# Side-chain swaps in a nanobody against a molybdopterin synthase subunit

The target is the molybdopterin synthase sulfur carrier subunit from Subtercola.

Target sequence: MDARSQAVTEGADGRSRVGVRVRYFAAAKAAAGVAEEVCEVGDGSTIDALLGEAGLGGHPVLGRSTFLVNGVATTDRAHLLRDADQLDVLPPFAGG

Starting nanobody, numbered sequentially along the chain: QVQLQESGGGLVQAGGSLRLSCAASGSIKLIANTGWYRQAPGKEREQVAGINVAGSTNYADSVKGRFTISRDNDTVYLQMNSLKPEDTAVYYCAAEIILRSEPSELNKYWGQGTQVTVSS

A model of the two together, with the target as the first chain:
């Protein structure tokens, strides 16, 4: 009886797992240590939750960053992400 | 490759107004953050105003309530009202830009500067 094992392959929170493409620019790239990655998160995770899972939760540079979701600008870290979304992380305007 | 062209500077009497413009041209994928800086003789360059890709603005304390930054596609503006002699400086446009040829890089570019002179 192996039909029940497929129901337990979902994430711990019962949400489907999705891949979000993340691209980091400038100081955000330095903070992340990579230029881009695919983050696997639960469907409908927020930008804030994704950054936390990427090990960037609470990072000062990211706290003031602007984001593009599929090319659309937002500063709302509660914005919900879907499978195959493109997230661009743009750090704040540096002086000089 | 990328060009930032400033205009609108000049000589004005104290209490007057000027509007600076900065147009970006080139093979640009995205203009992210933009802003205006100024440098008076013998002083360090300082940010006067900034505006991010989402339209959020910030200002130096010395110009709050007198200057207004705005952007329209690939052009950024600085409306300067109630000008004082202390505002005399070379004003520079700056922008952080992603080029089509380097879509993973965000680099900062500067205009050549425009003189603003406020007579007392």

All structures and changes in binding described here are predictions, not measurements.

## 1. Ala54Gly

Ala54Gly, in the nanobody's CDR2, is expected to hurt binding, so the starting sequence remains the template, the best design so far. Ala54 only grazes the target's Thr66, Ala73 and Thr75, yet with glycine the complex cannot be modelled reliably. Such light contact explains little, though glycine may loosen the loop.

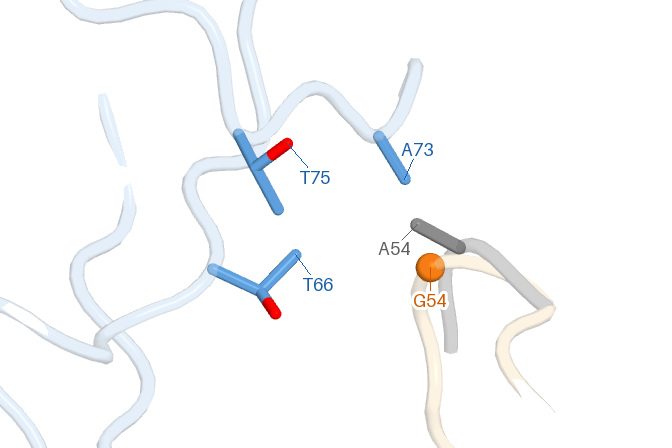
Ala54Gly near target Thr66, Ala73 and Thr75, with the old side chain gray, the new one orange and target residues blue. Each close-up shows one of several predicted models, with close polar atoms joined by dashes; the discussion ignores those that don't recur across predictions.

## 2. Ile98Ser/Glu105Pro

The CDR3 pair Ile98Ser/Glu105Pro scores below the template and is dropped. Ile98 rests against the target's Phe25, and Glu105 forms a salt bridge with the target's Lys29. The new pose is uncertain. Serine offers less hydrophobic surface, while proline removes the charge and constrains the backbone, so either could be responsible.

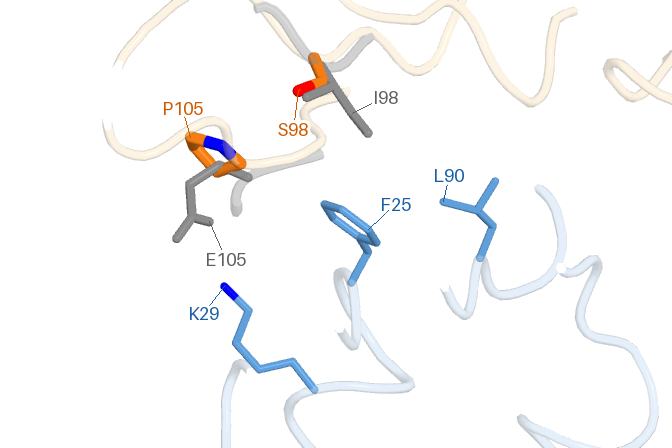
Ile98Ser/Glu105Pro laid onto the template's pose, with target Phe25, Lys29 and Leu90.

## 3. Leu106Trp/Lys108His

Leu106Trp/Lys108His, also in CDR3, is computed to be unfavorable. In the template, Leu106 meets the target's Phe25, while Lys108 lies along its Phe93 and hydrogen-bonds to its Ala94 backbone. No dependable pose emerges with the two rings in place. Tryptophan may be too bulky or histidine too short, and this design cannot separate the two.

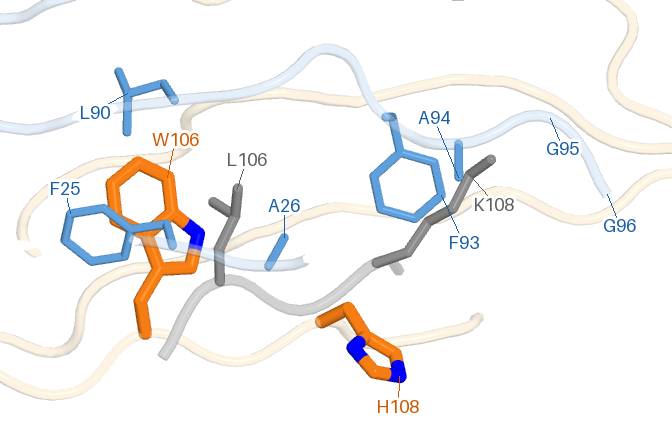
Leu106Trp/Lys108His with target Phe25, Phe93 and Ala94 among the residues drawn.

## 4. Lys108Arg

Lys108Arg leaves predicted binding about the same, and the template stands. Arginine, like lysine, is long and positively charged, and it reproduces both the contact with target Phe93 and the hydrogen bond to the target's Ala94 backbone.

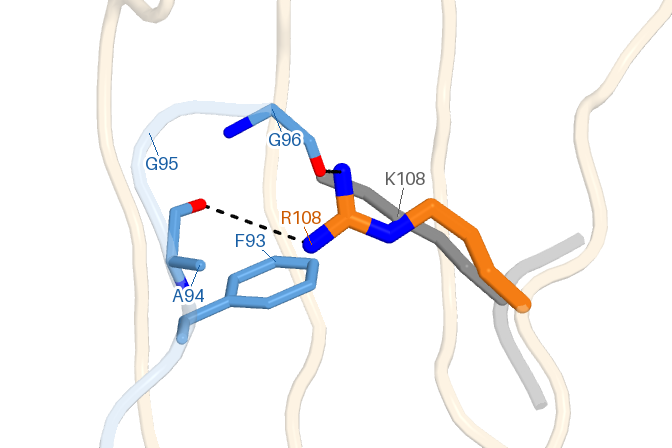
Lys108Arg beside target Phe93, Ala94, Gly95 and Gly96.

## 5. Val53Thr

In CDR2, Val53Thr is expected to hurt and is not kept. Val53 sits against the target's Thr66 and Ala73, whereas the threonine design has no well-defined placement. The two side chains are nearly the same shape, which suggests that a hydroxyl is a poor substitute for a methyl here.

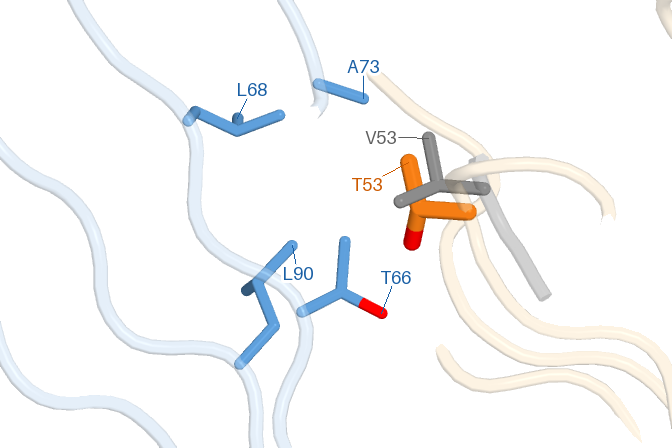
Val53Thr facing target Thr66, Leu68, Ala73 and Leu90.

## 6. Thr34Asp

The CDR1 swap Thr34Asp scores level with the template, which stays. Both residues merely brush the target's Phe93, so the new charge probably has little to act on. The nanobody's Ala32 picks up a contact with target Leu90, without evident benefit.

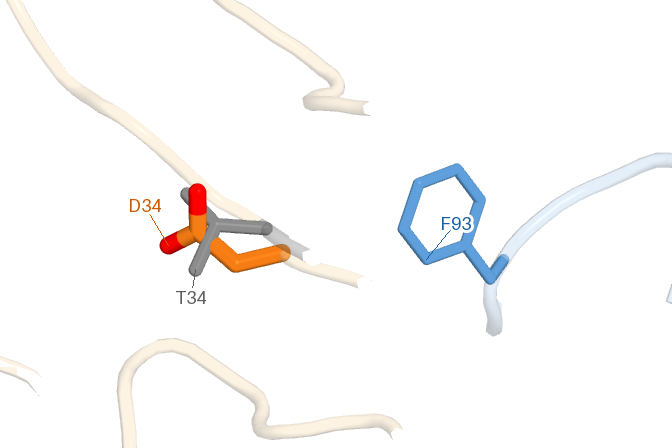
Thr34Asp near target Phe93.

## 7. Ser104Met

Ser104Met, in CDR3, is computed to be neutral and is set aside. Serine skims the target's Arg23, Phe25 and Lys29, while methionine makes fuller contact with Arg23. The nanobody's own Lys29 no longer lies close to that like-charged arginine, but its Glu105 loses the salt bridge to the target's Lys29. Gains and losses may cancel.

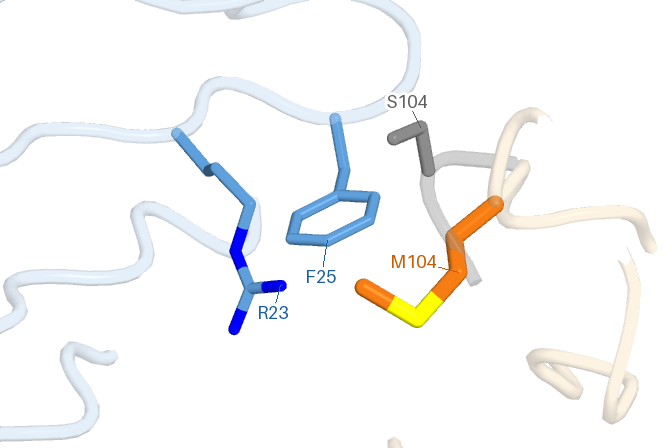
Ser104Met beside target Arg23 and Phe25.

## 8. Glu96Asp/Lys108Gln

Glu96Asp/Lys108Gln, in CDR3, is expected to help, and this design becomes the template. Both positions touch the target's Phe93 before and after. Gln108 lacks lysine's hydrogen bond to the target's Ala94 backbone, while the nanobody's own Ala94 now reaches Phe93. A shorter acid and a neutral amide may fit better around that ring, but neither swap can be credited alone.

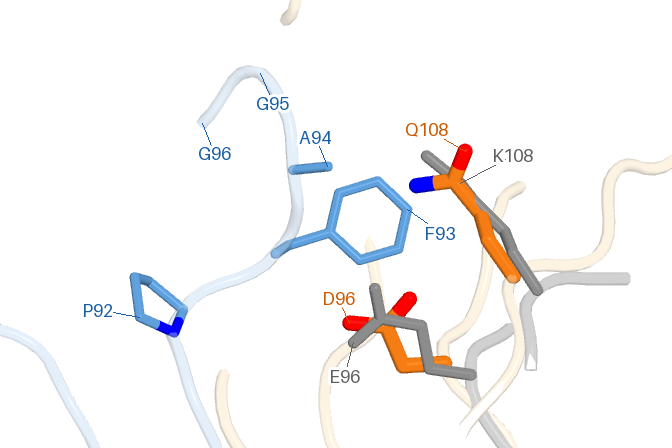
Glu96Asp/Lys108Gln alongside the target stretch from Pro92 to Gly96.

## 9. Ile98Asn/Pro103Ile

The CDR3 swaps Ile98Asn/Pro103Ile score far below the new template. Ile98 leans on the target's Phe25, which Pro103 hardly reaches, and the altered loop yields no trustworthy pose. As in design 2, a small polar residue at 98 accompanies a loss, though removing proline could also unsettle the loop.

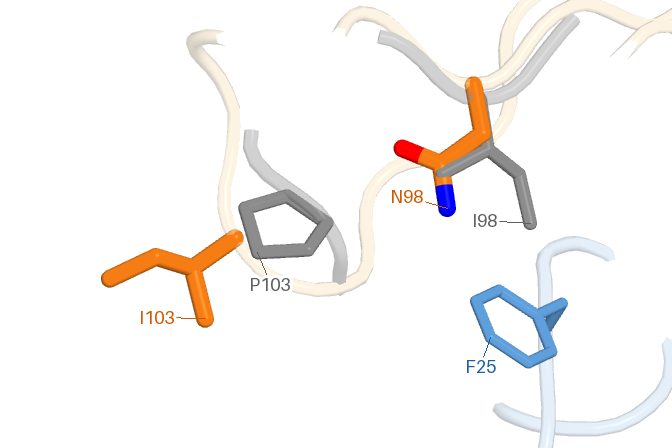
Ile98Asn/Pro103Ile laid onto the template's pose, next to target Phe25.

## 10. Asn52His

Asn52His, in CDR2, is computed to be strongly unfavorable. Asn52 hydrogen-bonds to target Thr66 in the starting design, but in this template it has only slight contact with Thr66 and Thr75. With histidine the binding mode is unresolved, perhaps because the ring needs more room than the site offers.

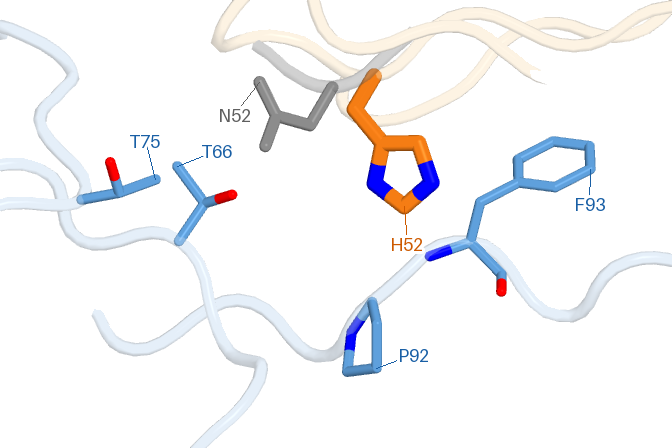
Asn52His near target Thr66, Thr75, Pro92 and Phe93.

## 11. Asn52His/Asp96Glu

Asn52His/Asp96Glu is expected to hurt badly, leaving the template unchanged. It repeats the CDR2 histidine and restores glutamate where Asp96 meets the target's Phe93, and the pose is again unreliable. Histidine alone already causes a large loss, so this says little about position 96.

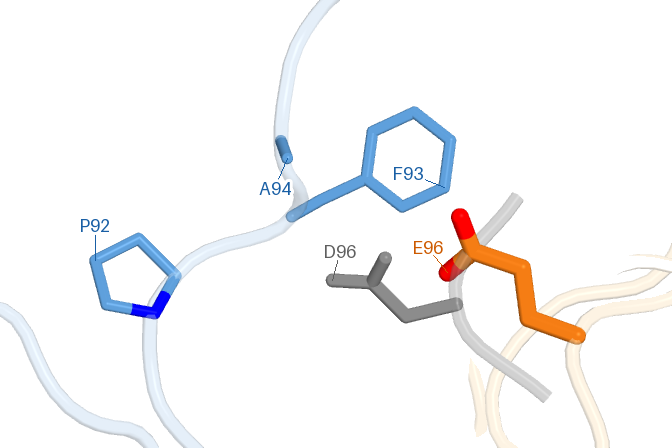
The Asp96Glu swap beside target Pro92, Phe93 and Ala94.

## 12. Asn52Arg

With Asn52Arg, the design falls far below the template. A long, charged side chain replaces the small amide near target Thr66 and Thr75, and no convincing complex results. Arginine and histidine are both larger than asparagine, so crowding is a plausible shared cause.

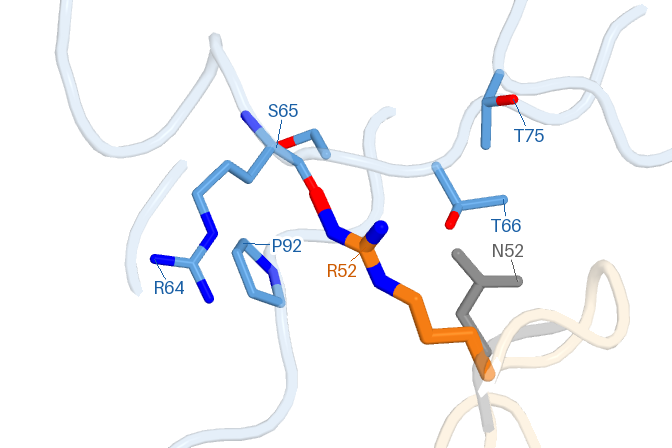
Asn52Arg with target Arg64, Ser65, Thr66, Thr75 and Pro92.

## 13. Ala32Met

The CDR1 swap Ala32Met is computed to be highly unfavorable and is discarded. Ala32 makes only glancing contact with the target's Leu90. Methionine could in principle extend that hydrophobic contact, but the nanobody's placement becomes uncertain. A light contact need not mean there is space to fill.

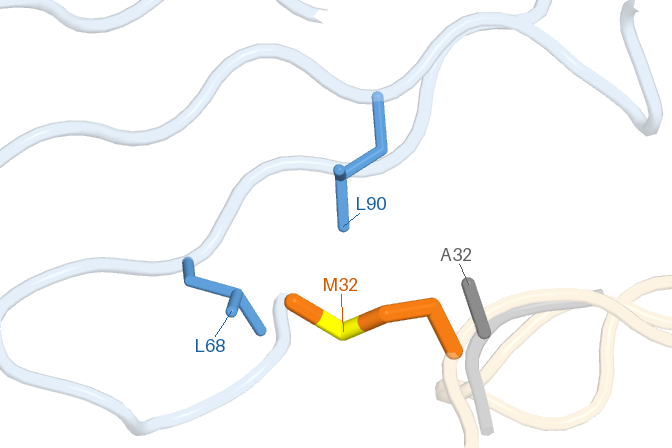
Ala32Met facing target Leu68 and Leu90.

## 14. Leu106Tyr

Leu106Tyr, in CDR3, is expected to help greatly and is carried into the template. Leucine touches the target's Phe25 and Ala26. Tyrosine spreads across Phe25, Leu90, Pro91 and Phe93 and hydrogen-bonds to the Pro91 backbone. Its broad ring appears to suit this hydrophobic patch, with the hydroxyl offering a polar anchor.

The pose also shifts. The nanobody's Ala32 now meets target Thr66, its framework Tyr37 meets Gly95, and its Asp96 hydrogen-bonds to the Phe93 backbone. The nanobody's Lys29 leaves the like-charged target Arg23, while its Asn33 gives up both Phe93 and a hydrogen bond to Pro91. The gain may owe something to this whole rearrangement.

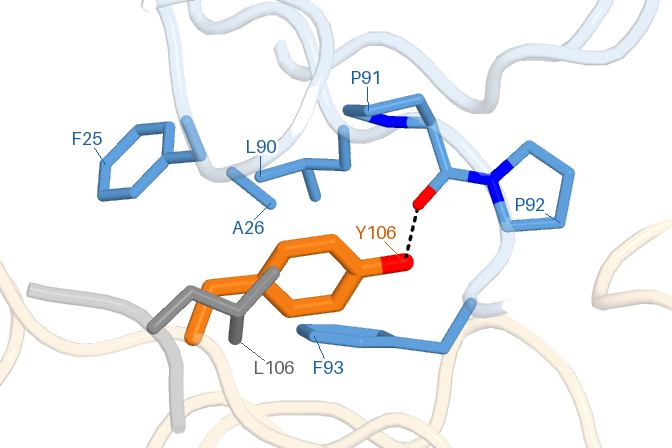
Leu106Tyr among target Phe25, Ala26, Leu90, Pro91, Pro92 and Phe93.

## 15. Tyr106Asp

Tyr106Asp scores far below the template, and the complex loses its clear pose. Aspartate has no ring to cover the target's Phe25, Leu90, Pro91 and Phe93. Putting a charge against these nonpolar residues probably adds the cost of stripping away its water.

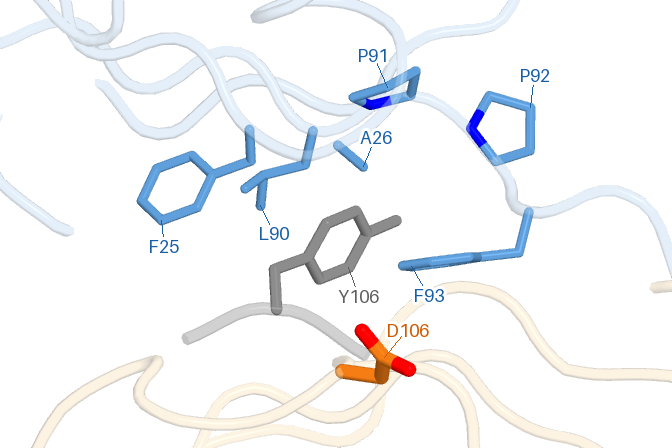
Tyr106Asp laid onto the template's pose, with target Phe25, Ala26 and Leu90 through Phe93.

## 16. Tyr106Met

Tyr106Met is computed to be unfavorable, so tyrosine stays. Methionine retains contact with the target's Phe25 and Pro91, but not with Leu90 or Phe93, and the hydrogen bond to Pro91 disappears.

As the pose shifts, the nanobody's Asn33 and Asn52 recover their starting contacts. However, its Ala32 leaves target Thr66, its Ile98 leaves Leu90, and its Asp96 loses the bond to Phe93. Hydrophobicity alone seems insufficient at 106.

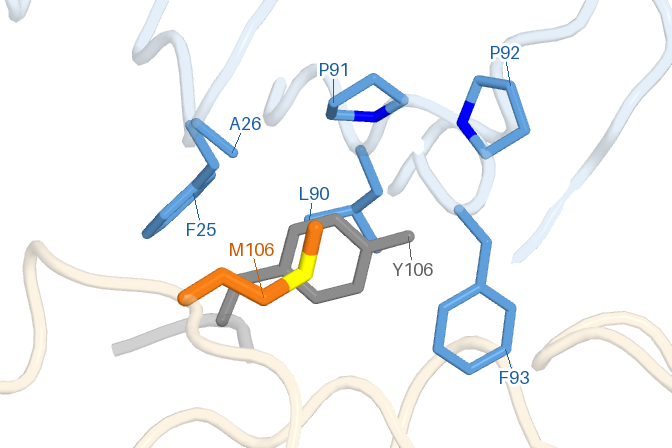
Tyr106Met among target Phe25, Ala26 and Leu90 through Phe93.

## 17. Ala32Arg/Ala54Leu

Ala32Arg/Ala54Leu, spanning CDR1 and CDR2, is expected to hurt severely and is not adopted. In this template Ala32 nestles against the target's Thr66, and Ala54 against its Thr75. With both enlarged, the nanobody cannot be placed with confidence. Crowding at 32 would agree with design 13, but leucine may contribute too.

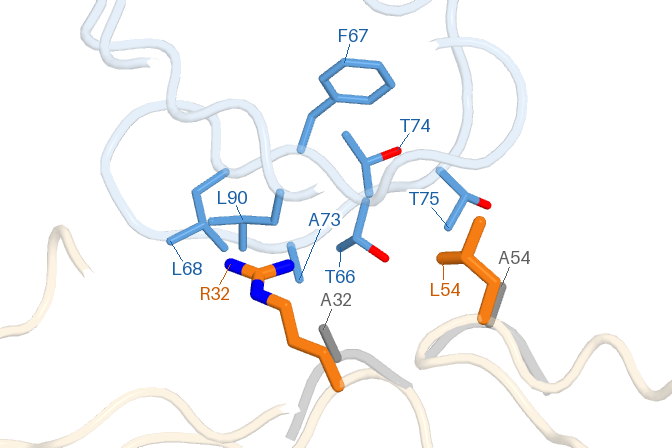
Ala32Arg/Ala54Leu laid onto the template's pose, with target Thr66 and Thr75 among the residues drawn.

## 18. Ile98Tyr

The CDR3 swap Ile98Tyr scores above the template and is kept. Isoleucine contacts the target's Leu90. Tyrosine lies across Phe25, Leu68 and Leu90 and hydrogen-bonds to Arg23 and Asp88, while the nanobody's Ser104 settles against Phe25. The likely advantage is that tyrosine serves both the hydrophobic face of these strands and the charged residues bordering it.

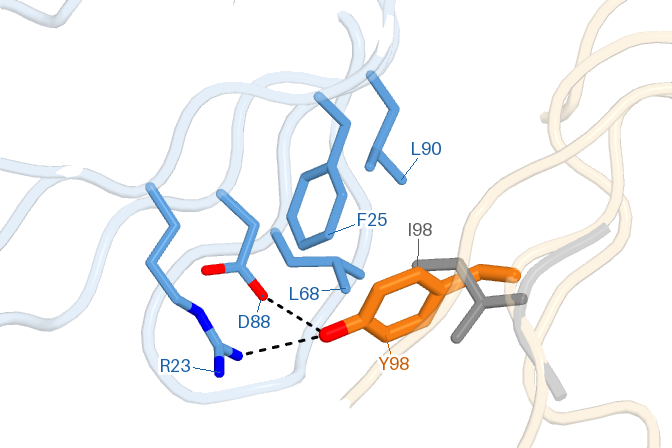
Ile98Tyr with target Arg23, Phe25, Leu68, Asp88 and Leu90.

## What this target wants from a binder

The best design overall is design 18, which carries Glu96Asp/Ile98Tyr/Leu106Tyr/Lys108Gln. It scores far above the starting nanobody, and its interface is modelled with confidence.

Final sequence: QVQLQESGGGLVQAGGSLRLSCAASGSIKLIANTGWYRQAPGKEREQVAGINVAGSTNYADSVKGRFTISRDNDTVYLQMNSLKPEDTAVYYCAADIYLRSEPSEYNQYWGQGTQVTVSS

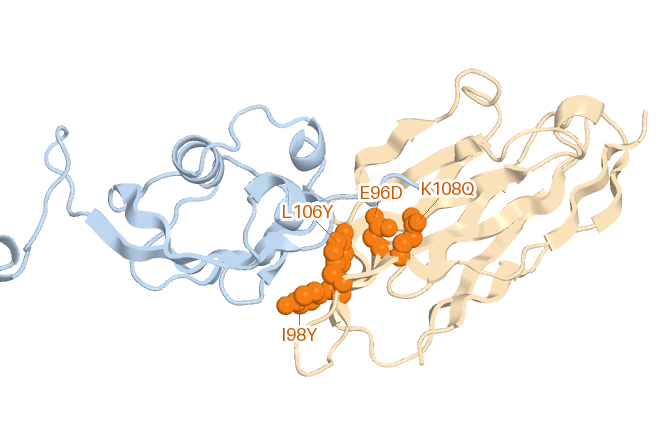
The whole final complex, with the target pale blue, the nanobody pale orange and the side chains that differ from the start as orange spheres.

The predictions favor a CDR3 that covers the target's hydrophobic surface of Phe25, Leu68, Leu90, Pro91 and Phe93 while hydrogen-bonding at its edges. Tyrosine does both at nanobody position 106, where it bonds to the target's Pro91 backbone, and at 98, where it reaches Arg23 and Asp88. Around target Phe93, Asp96 and Gln108 are favored as a pair. The nanobody's framework Tyr37 and Trp110 add contact with target Gly95, and its Leu30 and Asn33 with Ala73 and Pro92, though these positions are untested.

On the side facing target Thr66, Ala73 and Thr75, the predictions favor keeping the nanobody's compact Ala32, Asn52, Val53 and Ala54. They argue against larger residues at 32 and 52, threonine at 53, glycine at 54, and aspartate or methionine in place of Tyr106. Small polar residues at 98 and tryptophan at 106 also look best avoided, although that evidence comes only from paired swaps.